Q: The target is a thiamine-binding protein domain-containing protein from the TACK group.

Target sequence: MAKMVVSLSVTPLGTGSTSLSKHVKKVTDIIRESGLRYRTGAGFTDIELDSYRQLADLLDKIEKTLVDMGVQRISYVVKIDRRIDKELFIEEKIARAEGI

Starting minibinder: NMNMELYKKQIRELLAALKKNPRSSIVRQATAGKINEAIIYGLRLMALGADEKEVDRFFEFAVDGQAEYEEIVRNA

A: Every structure and binding outcome here is a computational prediction, not a measurement.

Q: Binder N36, in helix 2, hydrogen-bonds to the backbone of target Y76 and V78 and touches V77; binder D56 grazes target Y52. Which way, if any, would N36->S + D56->E move predicted binding?

A: It stays about level, so the parent sequence stands. Serine keeps only the bond to target V78, which may suffice, and binder E56 still just grazes target Y52.

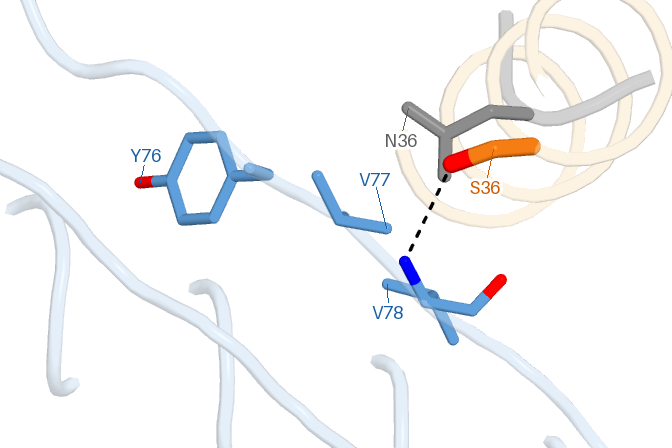
N36->S beside target Y76, V77 and V78, with the old side chain gray, the new one orange and target residues blue. The close-ups each come from a single predicted structure, whose polar contacts are dashed; a bond that most other predictions lack is treated as absent in the text.

Q: Binder A47, in helix 2, rests against target D60. What's the predicted binding outcome of A47->V?

A: An improvement, and the change joins the parent sequence. Valine reaches target A56 as well as D60, probably filling space along that helix, although binder I40 loses contact with target V78.

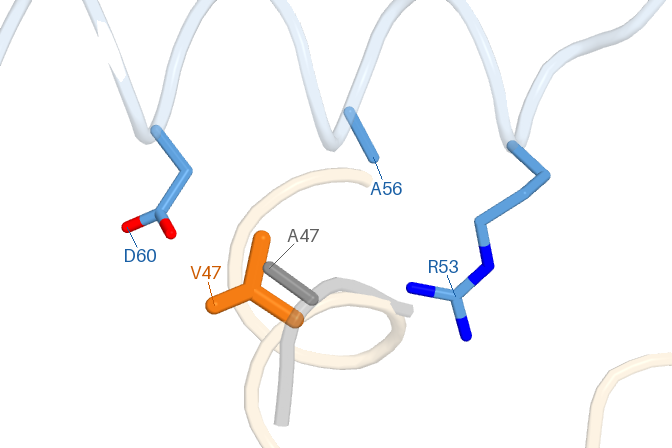
A47->V beside target R53, A56 and D60.

Q: Binder F59, in helix 3, lies against target Y52. Does F59->Y undermine what the parent sequence does well?

A: Yes, predicted binding drops sharply, and no reliable bound arrangement emerges. Tyrosine adds only a hydroxyl, so this spot may lack room or a partner for a polar group.

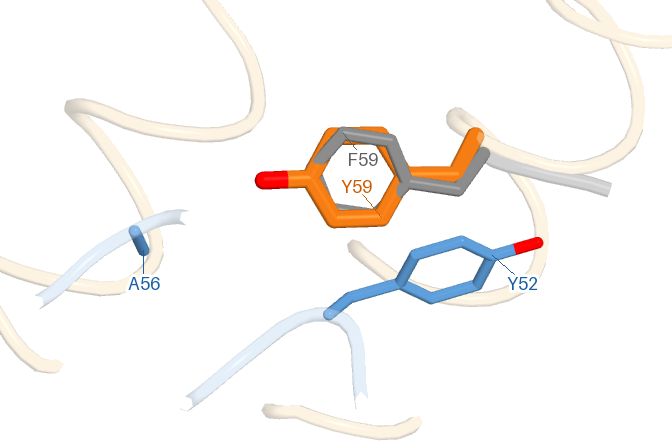
F59->Y beside target Y52 and A56.

Q: Binder E60 also touches target Y52, hydrogen-bonds to it and forms a salt bridge with target R82. Would F59->D + E60->K be expected to raise or lower binding?

A: Lower it greatly, most likely, with no dependable placement of the binder. Aspartate puts charge at a hydrophobic contact and lysine may repel target R82, but their effects can't be separated.

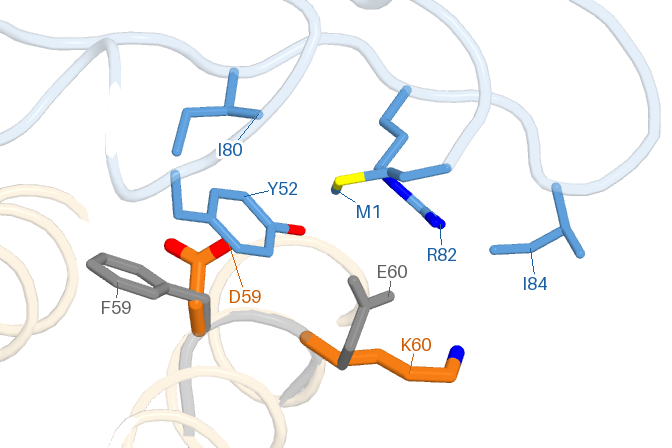
F59->D + E60->K laid onto the parent's pose, near target Y52, I80 and R82.

Q: Binder V63 touches target I80. How would F59->Y + V63->K affect complex formation?

A: It is predicted to be strongly disfavoured, and the binder's position is uncertain. F59->Y does that alone, so this round says little about the lysine.

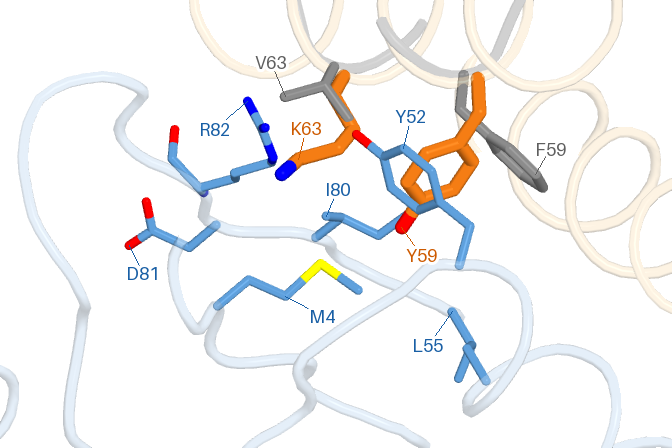
F59->Y + V63->K laid onto the parent's pose, near target Y52, I80 and R82.

Q: Binder I40 leans on target Y76. In what direction would I40->K move modelled binding?

A: Steeply downward. Lysine still touches target Y76, so the contacts don't explain the drop; partly burying a charge is one possible cost.

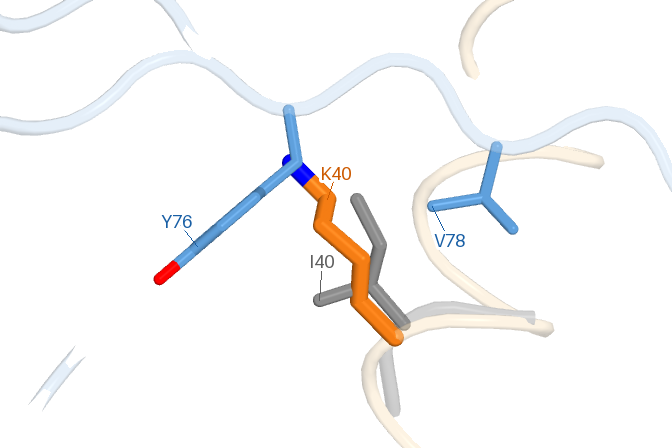
I40->K beside target Y76 and V78.

Q: Binder I39 sits against target V78 and I80, and binder F59 against target Y52. What's the outcome of I39->V + F59->R?

A: A large reduction in predicted binding, without a trustworthy complex. Valine shortens one hydrophobic side chain and arginine replaces another with a charge; either could contribute.

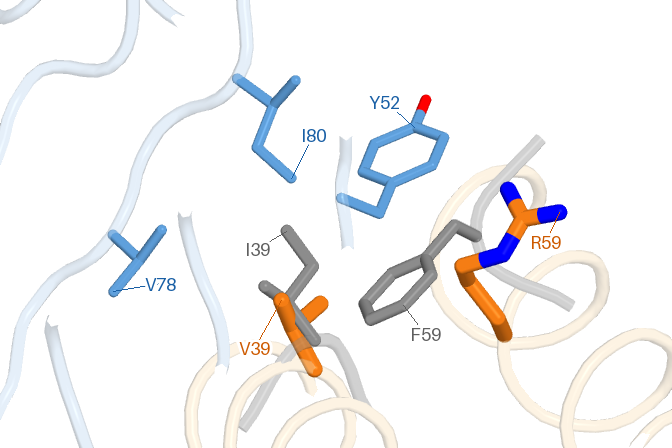
I39->V + F59->R beside target Y52, V78 and I80.

Q: Does F59->W, at that same contact with target Y52, undermine the parent sequence?

A: Yes, severely, according to the prediction, which finds no convincing fit. Together with the tyrosine result, this suggests the site can't take anything larger than phenylalanine.

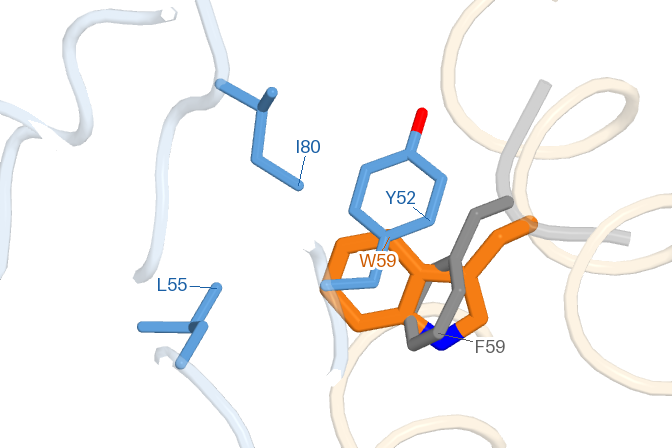
F59->W beside target Y52, L55 and I80.

Q: Binder E60 engages target Y52 and R82, while binder E70 forms a salt bridge with target K79. Would E60->D + E70->F be expected to raise or lower binding?

A: Raise it, most likely, and both changes carry forward. The shorter aspartate keeps the hydrogen bond and salt bridge, while phenylalanine lies against target K79. Binder V63 now reaches target Y52, and binder Q66 touches target K79 and hydrogen-bonds to the V78 backbone. Helix 3 may sit more snugly, though neither change can be credited alone.

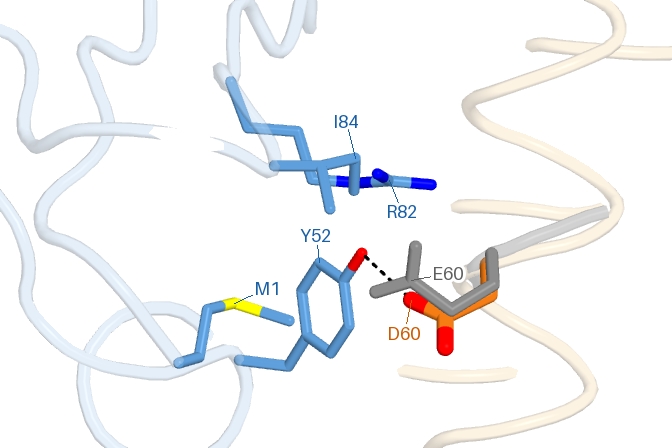
E60->D beside target Y52 and R82.

Q: Binder L43 touches target L55 and A56, and binder R44 forms a salt bridge with target E63. What would L43->P + R44->E do to complex formation?

A: It is predicted to be heavily disfavoured, leaving no credible pose. Proline probably distorts helix 2, and glutamate may repel target E63.

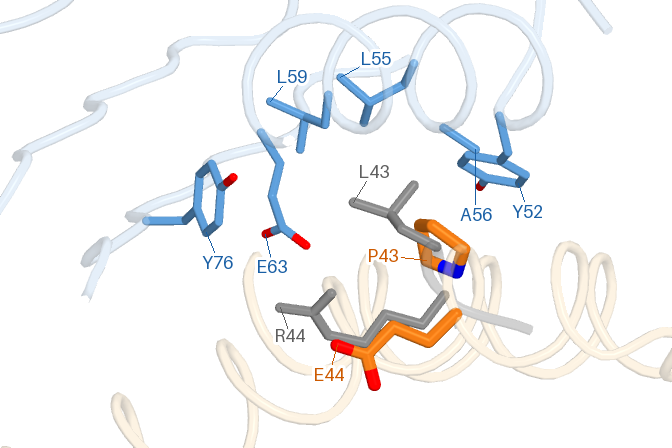
L43->P + R44->E laid onto the parent's pose, near target L55, A56 and E63.

Q: Binder N36 still bonds to the backbone of target Y76 and V78. Which way would N36->I move predicted binding?

A: Far downward, with the binder's placement unresolved. Isoleucine's side chain can't hydrogen-bond, which likely leaves the target strand's backbone unsatisfied, whereas serine keeps one bond.

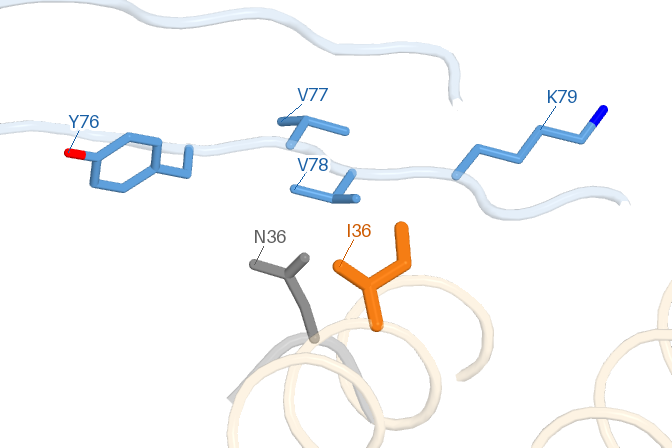
N36->I beside target Y76, V77, V78 and K79.

Q: Binder R44 pairs with target E63, and binder E52 with target R53. What's the outcome of R44->M + E52->K?

A: A steep reduction in computed binding, with no well-defined complex. Neither new side chain can make the old salt bridge, and lysine may repel target R53. Which matters more is unclear.

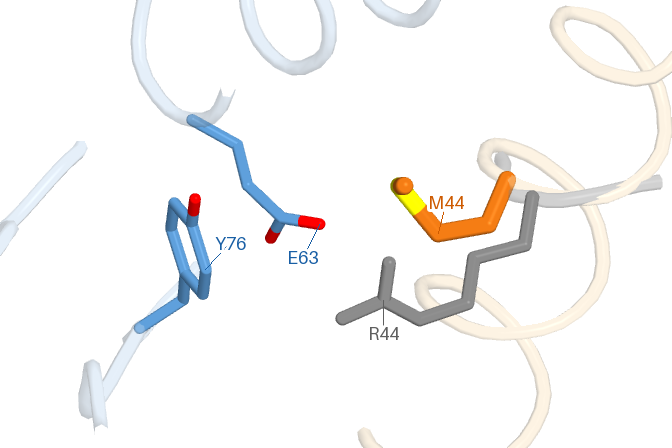
R44->M beside target E63 and Y76.

Q: Binder V63 now nestles against target Y52, I80 and R82, while binder E52 pairs with target R53. Does E52->D + V63->Y undermine the parent sequence?

A: Yes, predicted binding is far weaker. Aspartate keeps the salt bridge. Tyrosine touches target I80, D81 and R82 and bonds to the R82 backbone, but leaves Y52, and binder Q66 loses its bond to target V78. The bulky ring may displace helix 3, though this round doesn't isolate it.

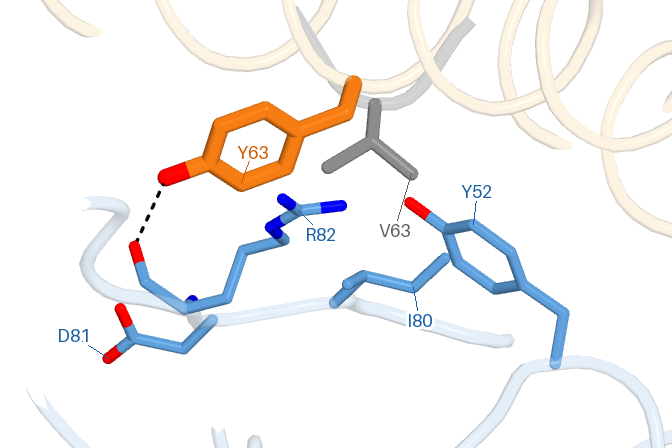
V63->Y beside target Y52, I80, D81 and R82.

Q: Binder D60 hydrogen-bonds to target Y52, and both it and binder D64 pair with target R82. Would D60->T + D64->E be expected to raise or lower binding?

A: Lower it, most likely. Threonine only brushes target Y52 and R82, and glutamate finds no lasting contact. Losing both salt bridges is the probable cost.

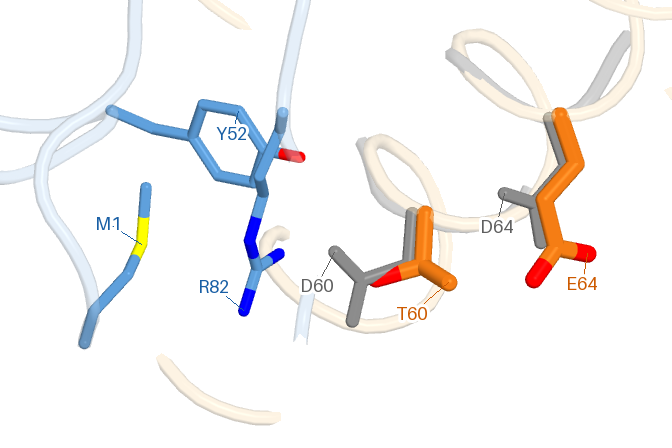
D60->T + D64->E beside target Y52 and R82.

Q: Binder M46 touches target Y52, R53 and A56, its backbone bonding to R53, and binder F59 still meets target Y52. How would M46->L + F59->L affect complex formation?

A: It is predicted to be strongly favoured, and both changes enter the parent sequence. Both leucines touch target Y52, as binder L43 now does too. Binder L46 keeps target A56 and the backbone bond but no longer packs against target R53. Compact hydrophobic side chains may fit better around the tyrosine; the credit belongs to the pair.

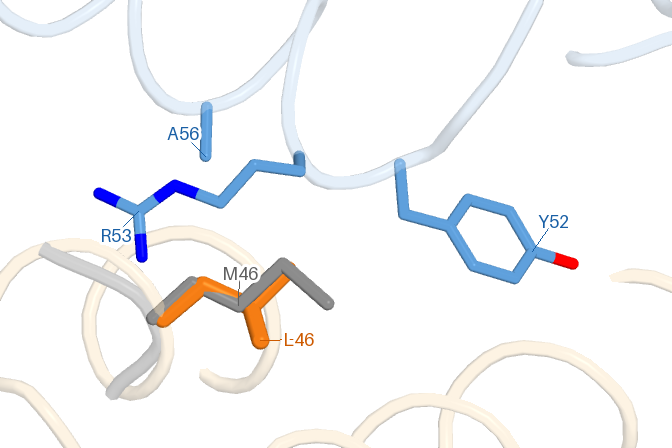
M46->L beside target Y52, R53 and A56.

Q: Binder R44 pairs with target E63, while binder R57 has no lasting target contact. In what direction would R44->K + R57->K move predicted binding?

A: It stays put, as does the parent sequence. Binder K44 keeps the salt bridge, suggesting either positive side chain serves, and binder K57 remains unengaged.

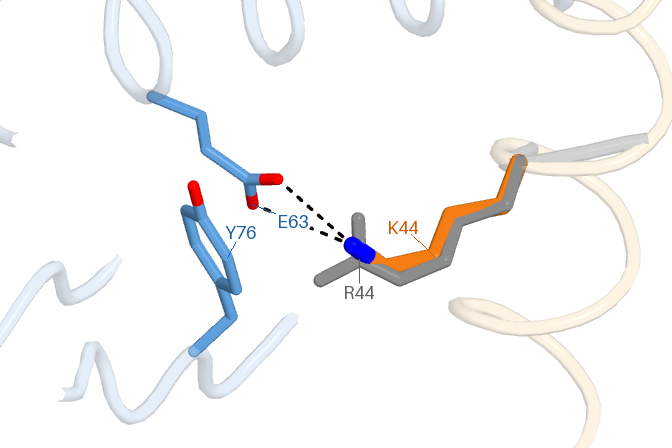
R44->K beside target E63 and Y76.

Q: Binder N36 bonds to the target strand's backbone, and binder L43 touches target Y52, L55 and A56. What's the outcome of N36->L + L43->F?

A: A reduction in predicted binding. Leucine touches target V78 without hydrogen bonds, and phenylalanine adds target L59. Binder D60 gains contacts with target Y52 and R82, but binder I39 and I40 both lose target V78, and I40 also loses target Y76. The looser hold on the strand probably outweighs the gains.

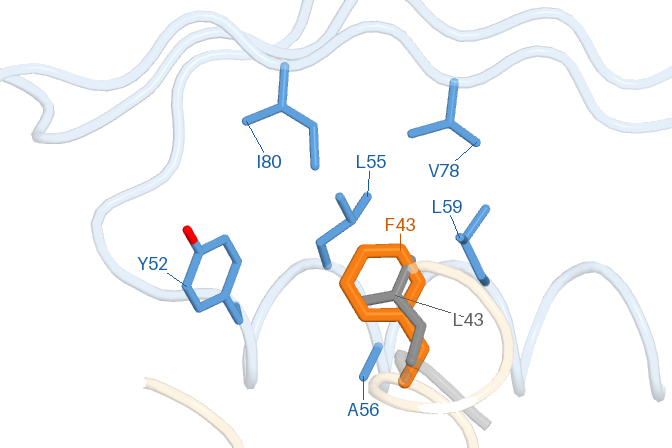
L43->F beside target Y52, L55, A56 and L59.

Q: Binder I39 rests on target V78. Does I39->M undermine the parent sequence?

A: No, it is predicted to keep pace, though it isn't carried forward. Methionine also reaches target I80 while binder I40 loses target V78, perhaps an even trade.

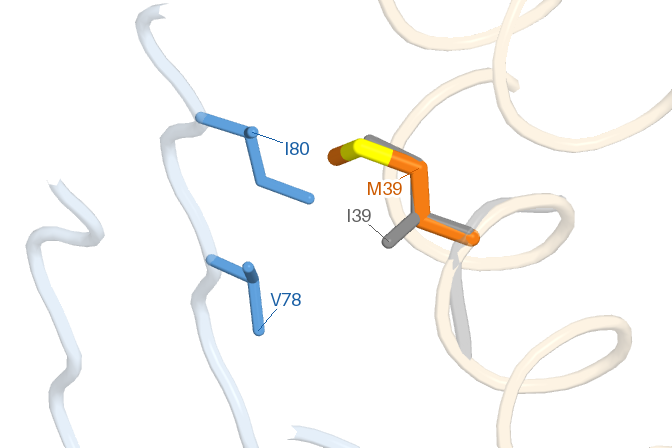
I39->M beside target V78 and I80.

Q: Which design ranks best overall?

A: The one carrying M46->L + A47->V + F59->L + E60->D + E70->F. Its predicted binding is far better than the start's, and its interface is confidently modelled.

Its sequence: NMNMELYKKQIRELLAALKKNPRSSIVRQATAGKINEAIIYGLRLLVLGADEKEVDRFLDFAVDGQAEYFEIVRNA

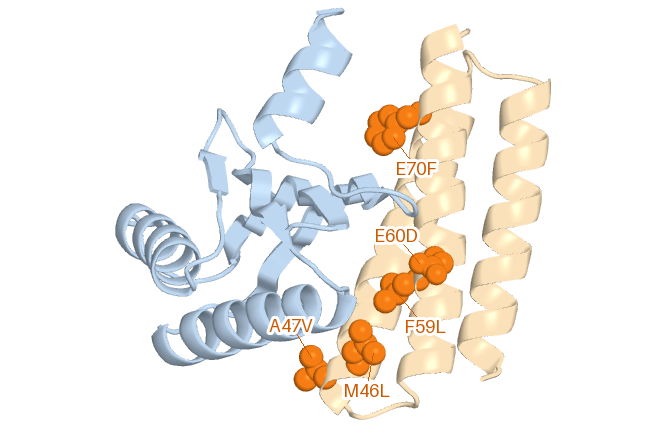
The final complex, with the target pale blue, the binder pale orange and side chains that differ from the start as orange spheres.

Q: What does this target want from a binder?

A: The predictions favour compact hydrophobic side chains around target Y52 and A56: leucine at binder positions 43, 46 and 59, and valine at 47 and 63. Along the target strand at Y76 and V78, they favour a hydrogen-bonding side chain at binder 36 and hydrophobic ones at 39 and 40. Binder Q66 adds backbone bonds there, and binder F70 covers target K79. Charges do best matched, with arginine or lysine at binder 44 facing target E63, and aspartate at binder 60 facing target R82.

They argue against tyrosine or tryptophan at binder 59, lysine at 40 and hydrophobic replacements at 36. Less certainly, since these come from paired changes, they also discourage charge at binder 59, bulk at 63, proline in helix 2 and breaking the salt bridges to target E63 and R82.